Student: One phenylalanine stands out at this site, on a target strand where two binder helices meet it. The target is osmotin, a thaumatin-like protein from Teratosphaeriaceae: MQFLTLALTASAALMASAVPHQHSHLHKRQSADTFTIDVHNQCNETHTFAIYQITSEFTVNKVSPSATIRPGHSRTIQAPFQETGLRLSMNENQWAAQTLFEFGYSAWSDLTGTAYDLSVMSGSQEGISVEPSNSACPSKICFPDNCSASEGWTNADQVSDGSPADTVCYQGMTDFKVTFCPPQTS

The starting design is a three-helix minibinder of 70 residues: MSEEEIEEKIKELEELGKELMKKLEEKGISYEPLLKIIAALIFAIRQGKAENPMKLLREAFEKQLEKVEK

The two are predicted to dock like this:
Amino acid sequence: MQFLTLALTASAALMASAVPHQHSHLHKRQSADTFTIDVHNQCNETHTFAIYQITSEFTVNKVSPSATIRPGHSRTIQAPFQETGLRLSMNENQWAAQTLFEFGYSAWSDLTGTAYDLSVMSGSQEGISVEPSNSACPSKICFPDNCSASEGWTNADQVSDGSPADTVCYQGMTDFKVTFCPPQTS
Amino acid sequence: MSEEEIEEKIKELEELGKELMKKLEEKGISYEPLLKIIAALIFAIRQGKAENPMKLLREAFEKQLEKVEK
Repeated sequence: MQFLTLALTASAALMASAVPHQHSHLHKRQSADTFTIDVHNQCNETHTFAIYQITSEFTVNKVSPSATIRPGHSRTIQAPFQETGLRLSMNENQWAAQTLFEFGYSAWSDLTGTAYDLSVMSGSQEGISVEPSNSACPSKICFPDNCSASEGWTNADQVSDGSPADTVCYQGMTDFKVTFCPPQTS
Repeated sequence: MSEEEIEEKIKELEELGKELMKKLEEKGISYEPLLKIIAALIFAIRQGKAENPMKLLREAFEKQLEKVEK
């Protein structure tokens, strides 16, 4: 069940619920405060990663410190708990072609979850994979030259097929392990 | 396409995008999928590869509504 295909039925009830039955301030602090993204750089070059938000007004906010990561190394980056528009990227220009991990909080009715996807649209040079820490949420892997429509965005026309690359996991909140340039196997 | 034409198309797409995302929000539907598509279309416009970005955006919106209404 793709977020755009069927999960859209989920957004109406919970987002409309200003109902105080969601007691996020009563949950454990770490579960309510941030996403933790474990970023692995398996590319051949050092890259500087950060998390950005594209707002509904098309402005770009940088919402994490930068993390410069050498080949074969990893660092964690904390992302604020936001409903939409979060992106982990190597290039601060959010309108440039680049490999992306996109994510955010998603809620529907009394369900809470995480929306996420991988993007390797035209001009991206790096493959990418994601492994949610919540094993009930599916892992994904996508390369610019080998990516099924359910694993990642490769072109905007995928919207006509119901945006199959988008995932909404209603099995609670999750953190992520994201690898840029993961090993490619046939 | 001139730089001025590119910026004009982006402005038009952004204005339509804001309108459509607001409609989703008013219906209690997440606009995140549409925002991703808008970002992809802005990129295509800047590369001169967008034949009809306004049509694609409206199509994306309608498909998102269809999924919810069914």

How do they fit together?

Tutor: Every structure and binding effect here is computed rather than measured. That phenylalanine is the target's Phe58. Binder helix 2 runs across the site, with helix 1 beside Phe58 and helix 3 near target Ser160. Each candidate mutates the incumbent, the best binder so far, and is compared with it.

Student: What does K18A/L35F/Q64M do?

Tutor: It is predicted to bind worse. In the start, binder Lys18 forms a salt bridge with target Glu57, and binder Leu35 rests against target Ile54 and Phe58. Losing the bridge or crowding that patch could hurt, but the candidate has no reliable pose to check.

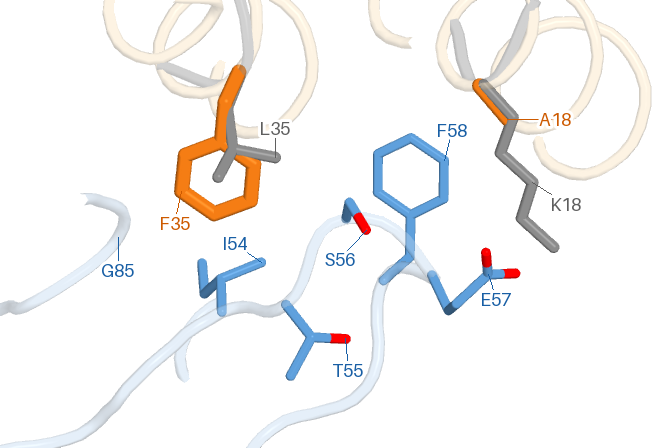
L35F and K18A on the earlier pose near Ile54, Glu57 and Phe58, with old side chains gray, new ones orange and target residues blue. Here and below, any dashes link polar atoms that lie close in one sampled model; a bond that most other predictions lack is treated as absent in the text.

Student: And E32R/V68A?

Tutor: The predicted effect is large and positive. On helix 2, Glu32 contacts target Thr84 and the Gly85 backbone. In a shifted pose, arginine meets target Thr84 and Glu83, and binder Ser30 gains a hydrogen bond to Glu83. A positive side chain plausibly suits this acidic neighbour. Binder position 68 only grazes the target either way, though its share isn't isolated. Both mutations carry forward.

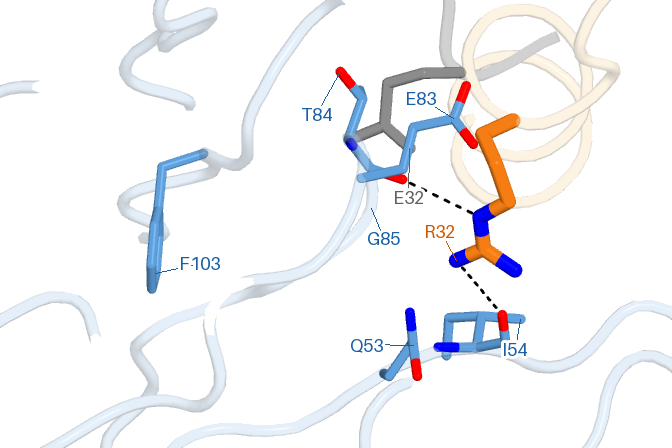
E32R beside target Glu83, Thr84 and Gly85.

Student: How does K36R/I38F/K67A fare?

Tutor: It is expected to reduce affinity sharply. Binder Arg36 keeps the salt bridges to target Asp117 and Asp166 but loses Glu102, while binder Phe38 adds target Trp95 to its Phe58 contact. On helix 3, Ala67 gives up lysine's packing and hydrogen bond with target Trp108. The pose shifts, perhaps from added bulk on helix 2 or that lost support.

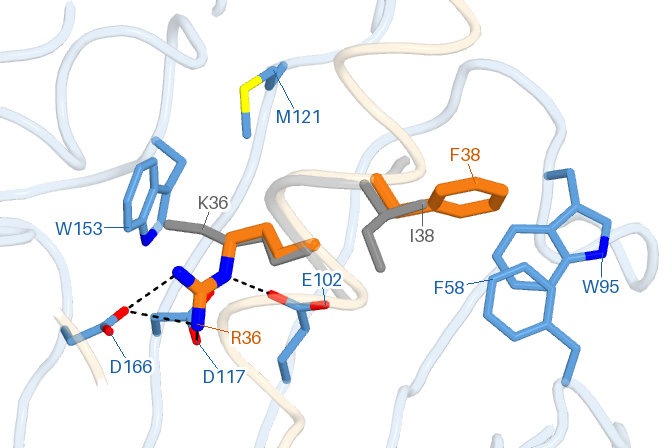
K36R and I38F near target Phe58, Trp95, Asp117 and Asp166, with the old binder laid onto the new pose.

Student: What about A39I?

Tutor: This candidate is predicted to bind better and becomes the incumbent. Ala39, midway along helix 2, touches target Trp95; isoleucine keeps that contact and also reaches target Ile54. The larger hydrophobic side chain probably fills space that a methyl group leaves open.

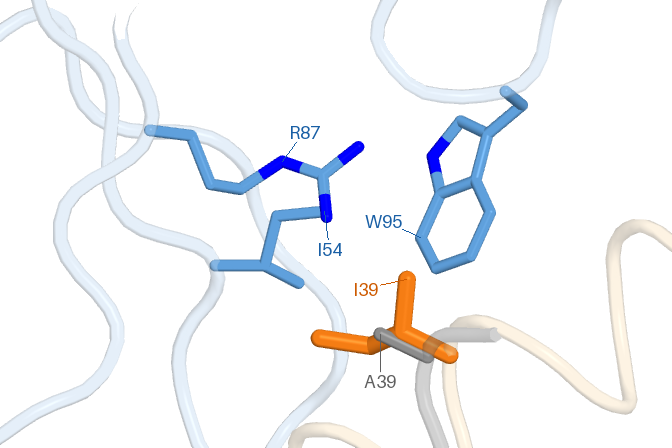
A39I with target Ile54, Arg87 and Trp95.

Student: What follows from K36E/K63N?

Tutor: A strongly negative predicted effect. Binder Lys36 sits among target Glu102, Asp117 and Asp166. Glutamate forfeits the aspartate salt bridges and puts a like charge near Glu102, and the pose moves. Repulsion is a likely cause, though K63N also removes a hydrogen bond to the target's Val159 backbone.

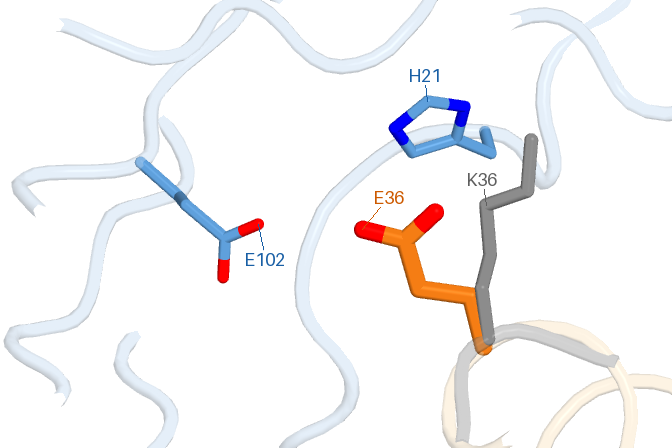
K36E near target Glu102, with the old binder laid onto the new pose.

Student: And R32Q alone?

Tutor: That is expected to reduce affinity. Glutamine still lies against target Thr84 but loses arginine's contact with Glu83. It is shorter and neutral, which suggests that reach, positive charge or both matter here.

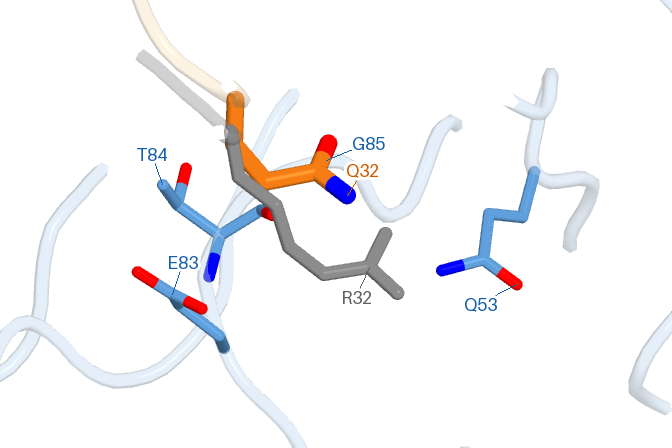
R32Q beside target Glu83 and Thr84.

Student: How about K18F/F43A?

Tutor: It is predicted to bind far worse. Binder Phe43, on helix 2, covers target Trp95, Ala96 and Ser122, whereas alanine hardly reaches Trp95. On helix 1, Phe18 only brushes the surface and loses the salt bridge to target Glu57. The pose shifts, and either loss could be responsible.

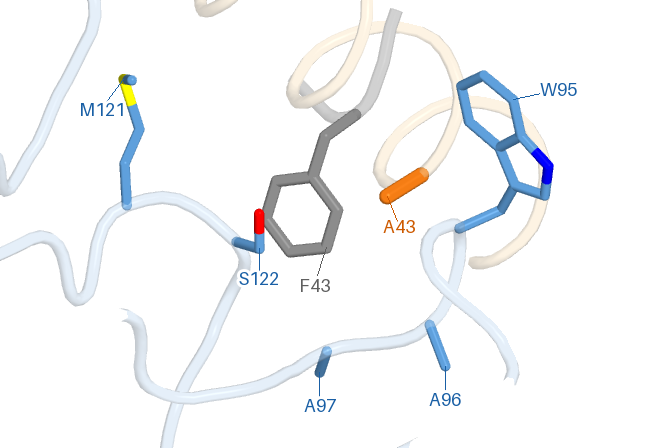
F43A with target Trp95, Ala96 and Ser122.

Student: What does A40V/I42T do?

Tutor: The predicted effect is negative. Binder Ala40 skims target Met121, and valine gains packing with Trp153 and Ala156. But binder Thr42 keeps only target Trp95, where isoleucine also meets Phe58, and helix 3 loses contacts with target Asp157 and Ser160. The new packing apparently fails to repay those losses.

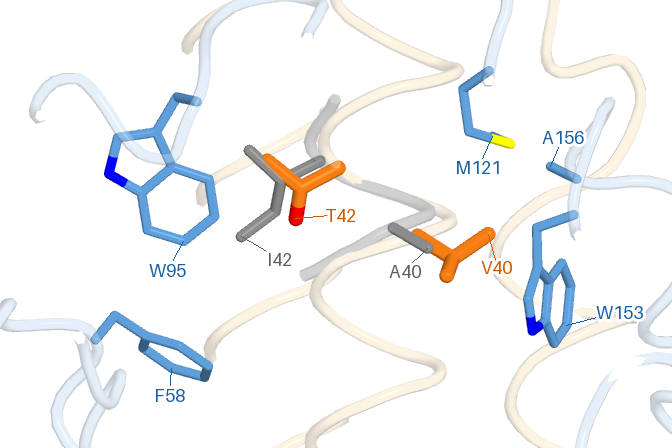
A40V and I42T among target Phe58, Trp95, Trp153 and Ala156.

Student: And I42K/F43L/A68I?

Tutor: These are expected to enhance affinity, and all three join the incumbent. Binder Lys42 stays against target Trp95 and trades packing on Phe58 for a hydrogen bond to its backbone; lysine offers both a long carbon chain and a polar tip. Binder Leu43 retains target Trp95 and Ser122 but not Ala96. Binder Ile68 settles on target Trp108, which alanine scarcely reaches, and binder Gln47 gains contact with Ser122. No single mutation can take the credit.

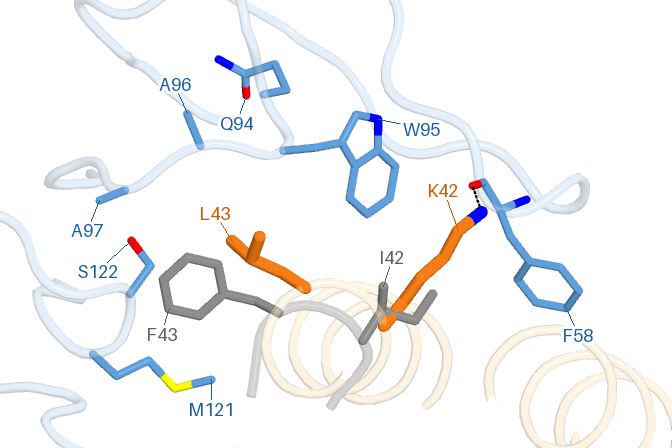
F43L and I42K near target Phe58, Trp95 and Ser122.

Student: What happens with I29L/R32L/I39D?

Tutor: The candidate is predicted to bind much worse, and it adopts a different pose. The incumbent's Arg32 hydrogen-bonds to the backbones of target Ile54 and Thr84; leucine's side chain cannot, and lies by target Leu100 instead. Binder Asp39 loses isoleucine's hold on target Ile54, Phe58 and Trp95, plausibly because burying a charge there is costly. Binder loop position 29 has little contact either way.

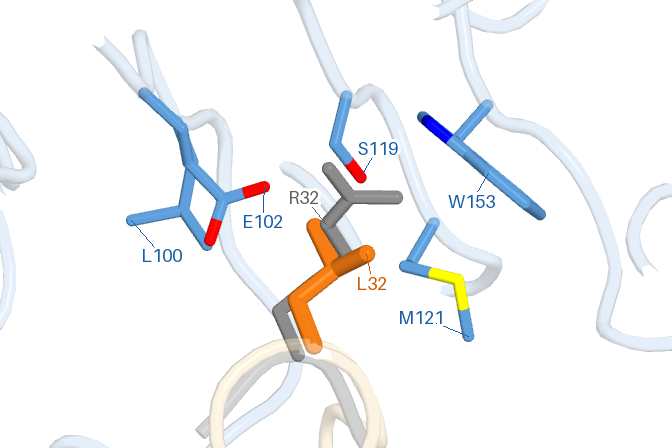
R32L near target Leu100 and Glu102, with the old binder laid onto the new pose.

Student: How does M21L/E25Y/Q47S compare?

Tutor: Its predicted effect is strongly negative. In the incumbent, Met21 on helix 1 lies over target Ser56 and Phe58, Gln47 on helix 2 hydrogen-bonds to the target's Ser122 backbone, and binder Glu25 has no stable contact. Leucine and serine may lack the reach, but without a dependable pose that remains a guess.

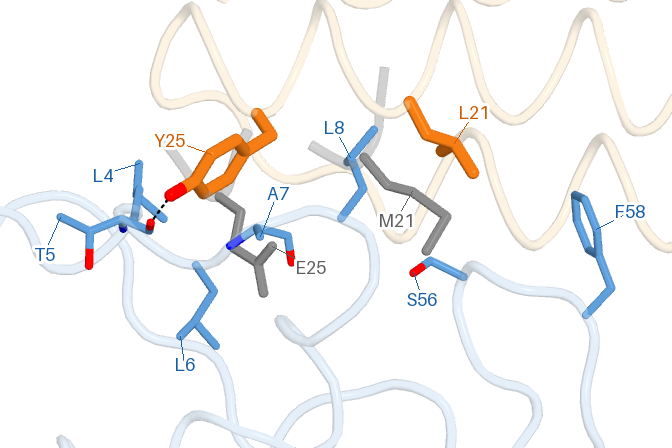
M21L and E25Y, drawn with target residues including Ser56 and Phe58.

Student: What about Q47F/K63E?

Tutor: That pair is expected to reduce affinity greatly. Binder Phe47 touches target Ala97 but gives up the Ser122 hydrogen bond. Binder Glu63 keeps target Gly162, leaves Ser160 and bonds to Ser163. Elsewhere, new salt bridges appear, yet binder Arg32 loses its bonds to the target backbone and binder Met21 leaves Phe58. Those lost contacts may be worth more than the added charge pairs.

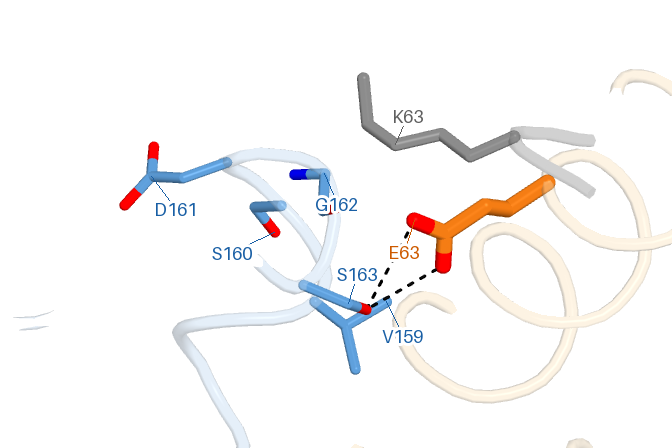
K63E beside target Ser160, Gly162 and Ser163.

Student: And E14R/E25K/I39N?

Tutor: It is predicted to bind far worse. No trustworthy pose emerges, so only the old contacts guide us. Asparagine puts a polar amide where binder Ile39 meets the hydrophobic target residues Ile54, Phe58 and Trp95. The charge reversals on helix 1 could also contribute, since binder Glu14 leans on Phe58.

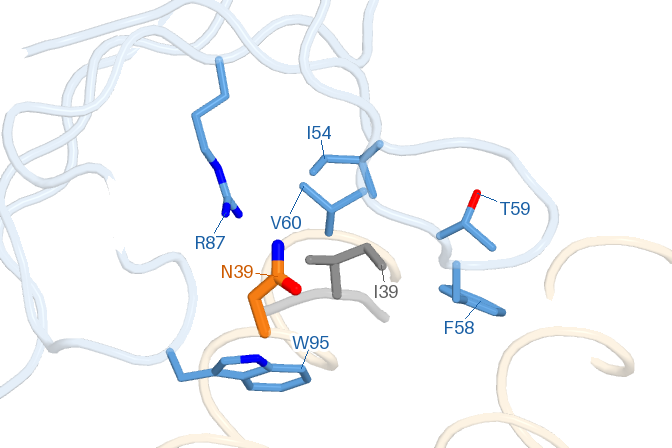
I39N with target Ile54, Phe58 and Trp95.

Student: What does K36E/R46V give?

Tutor: A large negative predicted effect, with the binder's placement uncertain. The mutations remove binder Lys36, which pairs with target Asp117 and Asp166, and binder Arg46, which rests on target Trp95. Both candidates containing Glu36 fare badly, consistent with repulsion, although neither tests it alone.

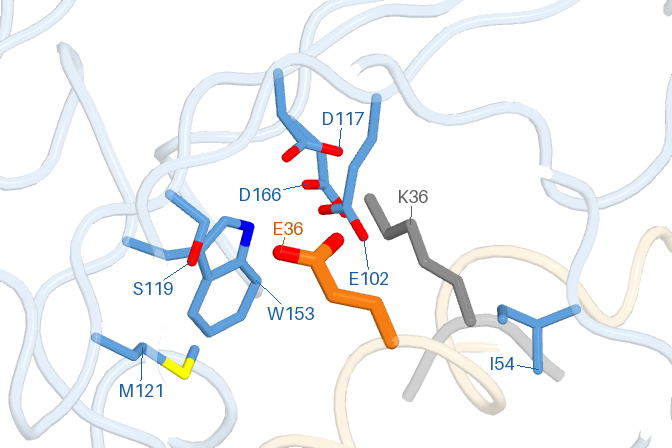
K36E with target Glu102, Asp117 and Asp166.

Student: How about L35S?

Tutor: It is expected to reduce affinity substantially. Binder Leu35 spans target Ile54, Thr55, Ser56 and Phe58, while serine just grazes Ile54. The pose shifts, binder Arg32 loses its bonds to the target backbone, and binder Ile39 leaves Phe58. Leucine's hydrophobic bulk seems to seat its neighbours as well as itself.

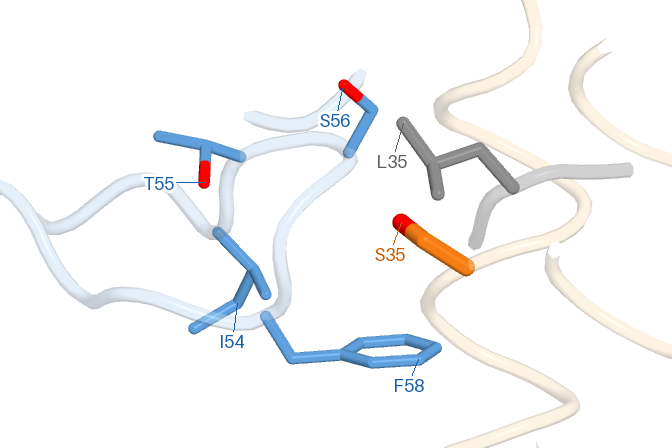
L35S beside target Ile54, Thr55, Ser56 and Phe58.

Student: Which design ranks highest overall?

Tutor: The incumbent, which carries E32R/A39I/I42K/F43L/V68I relative to the start. It is predicted to bind far better than the start, with a confidently modelled interface. Its sequence is: MSEEEIEEKIKELEELGKELMKKLEEKGISYRPLLKIIIALKLAIRQGKAENPMKLLREAFEKQLEKIEK

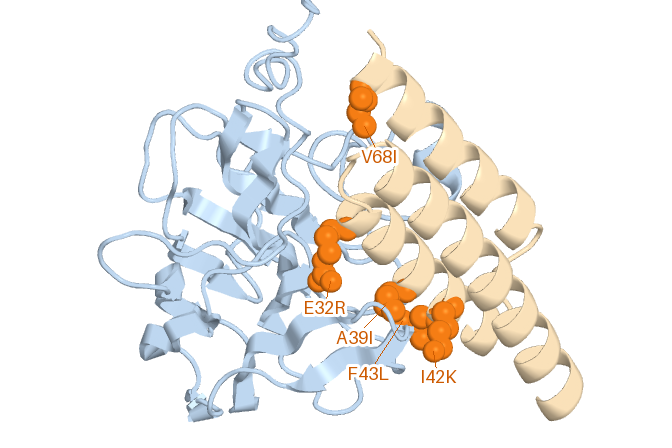
The final complex, with the target pale blue, the binder pale orange and side chains that differ from the start as orange spheres.

Student: So what does this target want from a binder?

Tutor: The predictions favor a helix 2 with hydrophobic side chains, Leu35 and Ile39, on the target patch formed by Ile54, Phe58 and Trp95. They favor long, positive side chains near the acids: binder Arg32 by target Glu83, and binder Lys36 at target Asp117 and Asp166.

Evidence for Lys36 and the supporting positions comes only from combined mutations. It points to binder Lys42 and Gln47 for hydrogen bonds to the target backbone, and to nonpolar Met21, Leu43 and Ile68 against target Phe58, Trp95 and Trp108, respectively. In the binder, the predictions argue against an acid at 32 or 36, a polar residue at 39, a small one at 35 or 43, and added bulk that comes at the expense of existing contacts.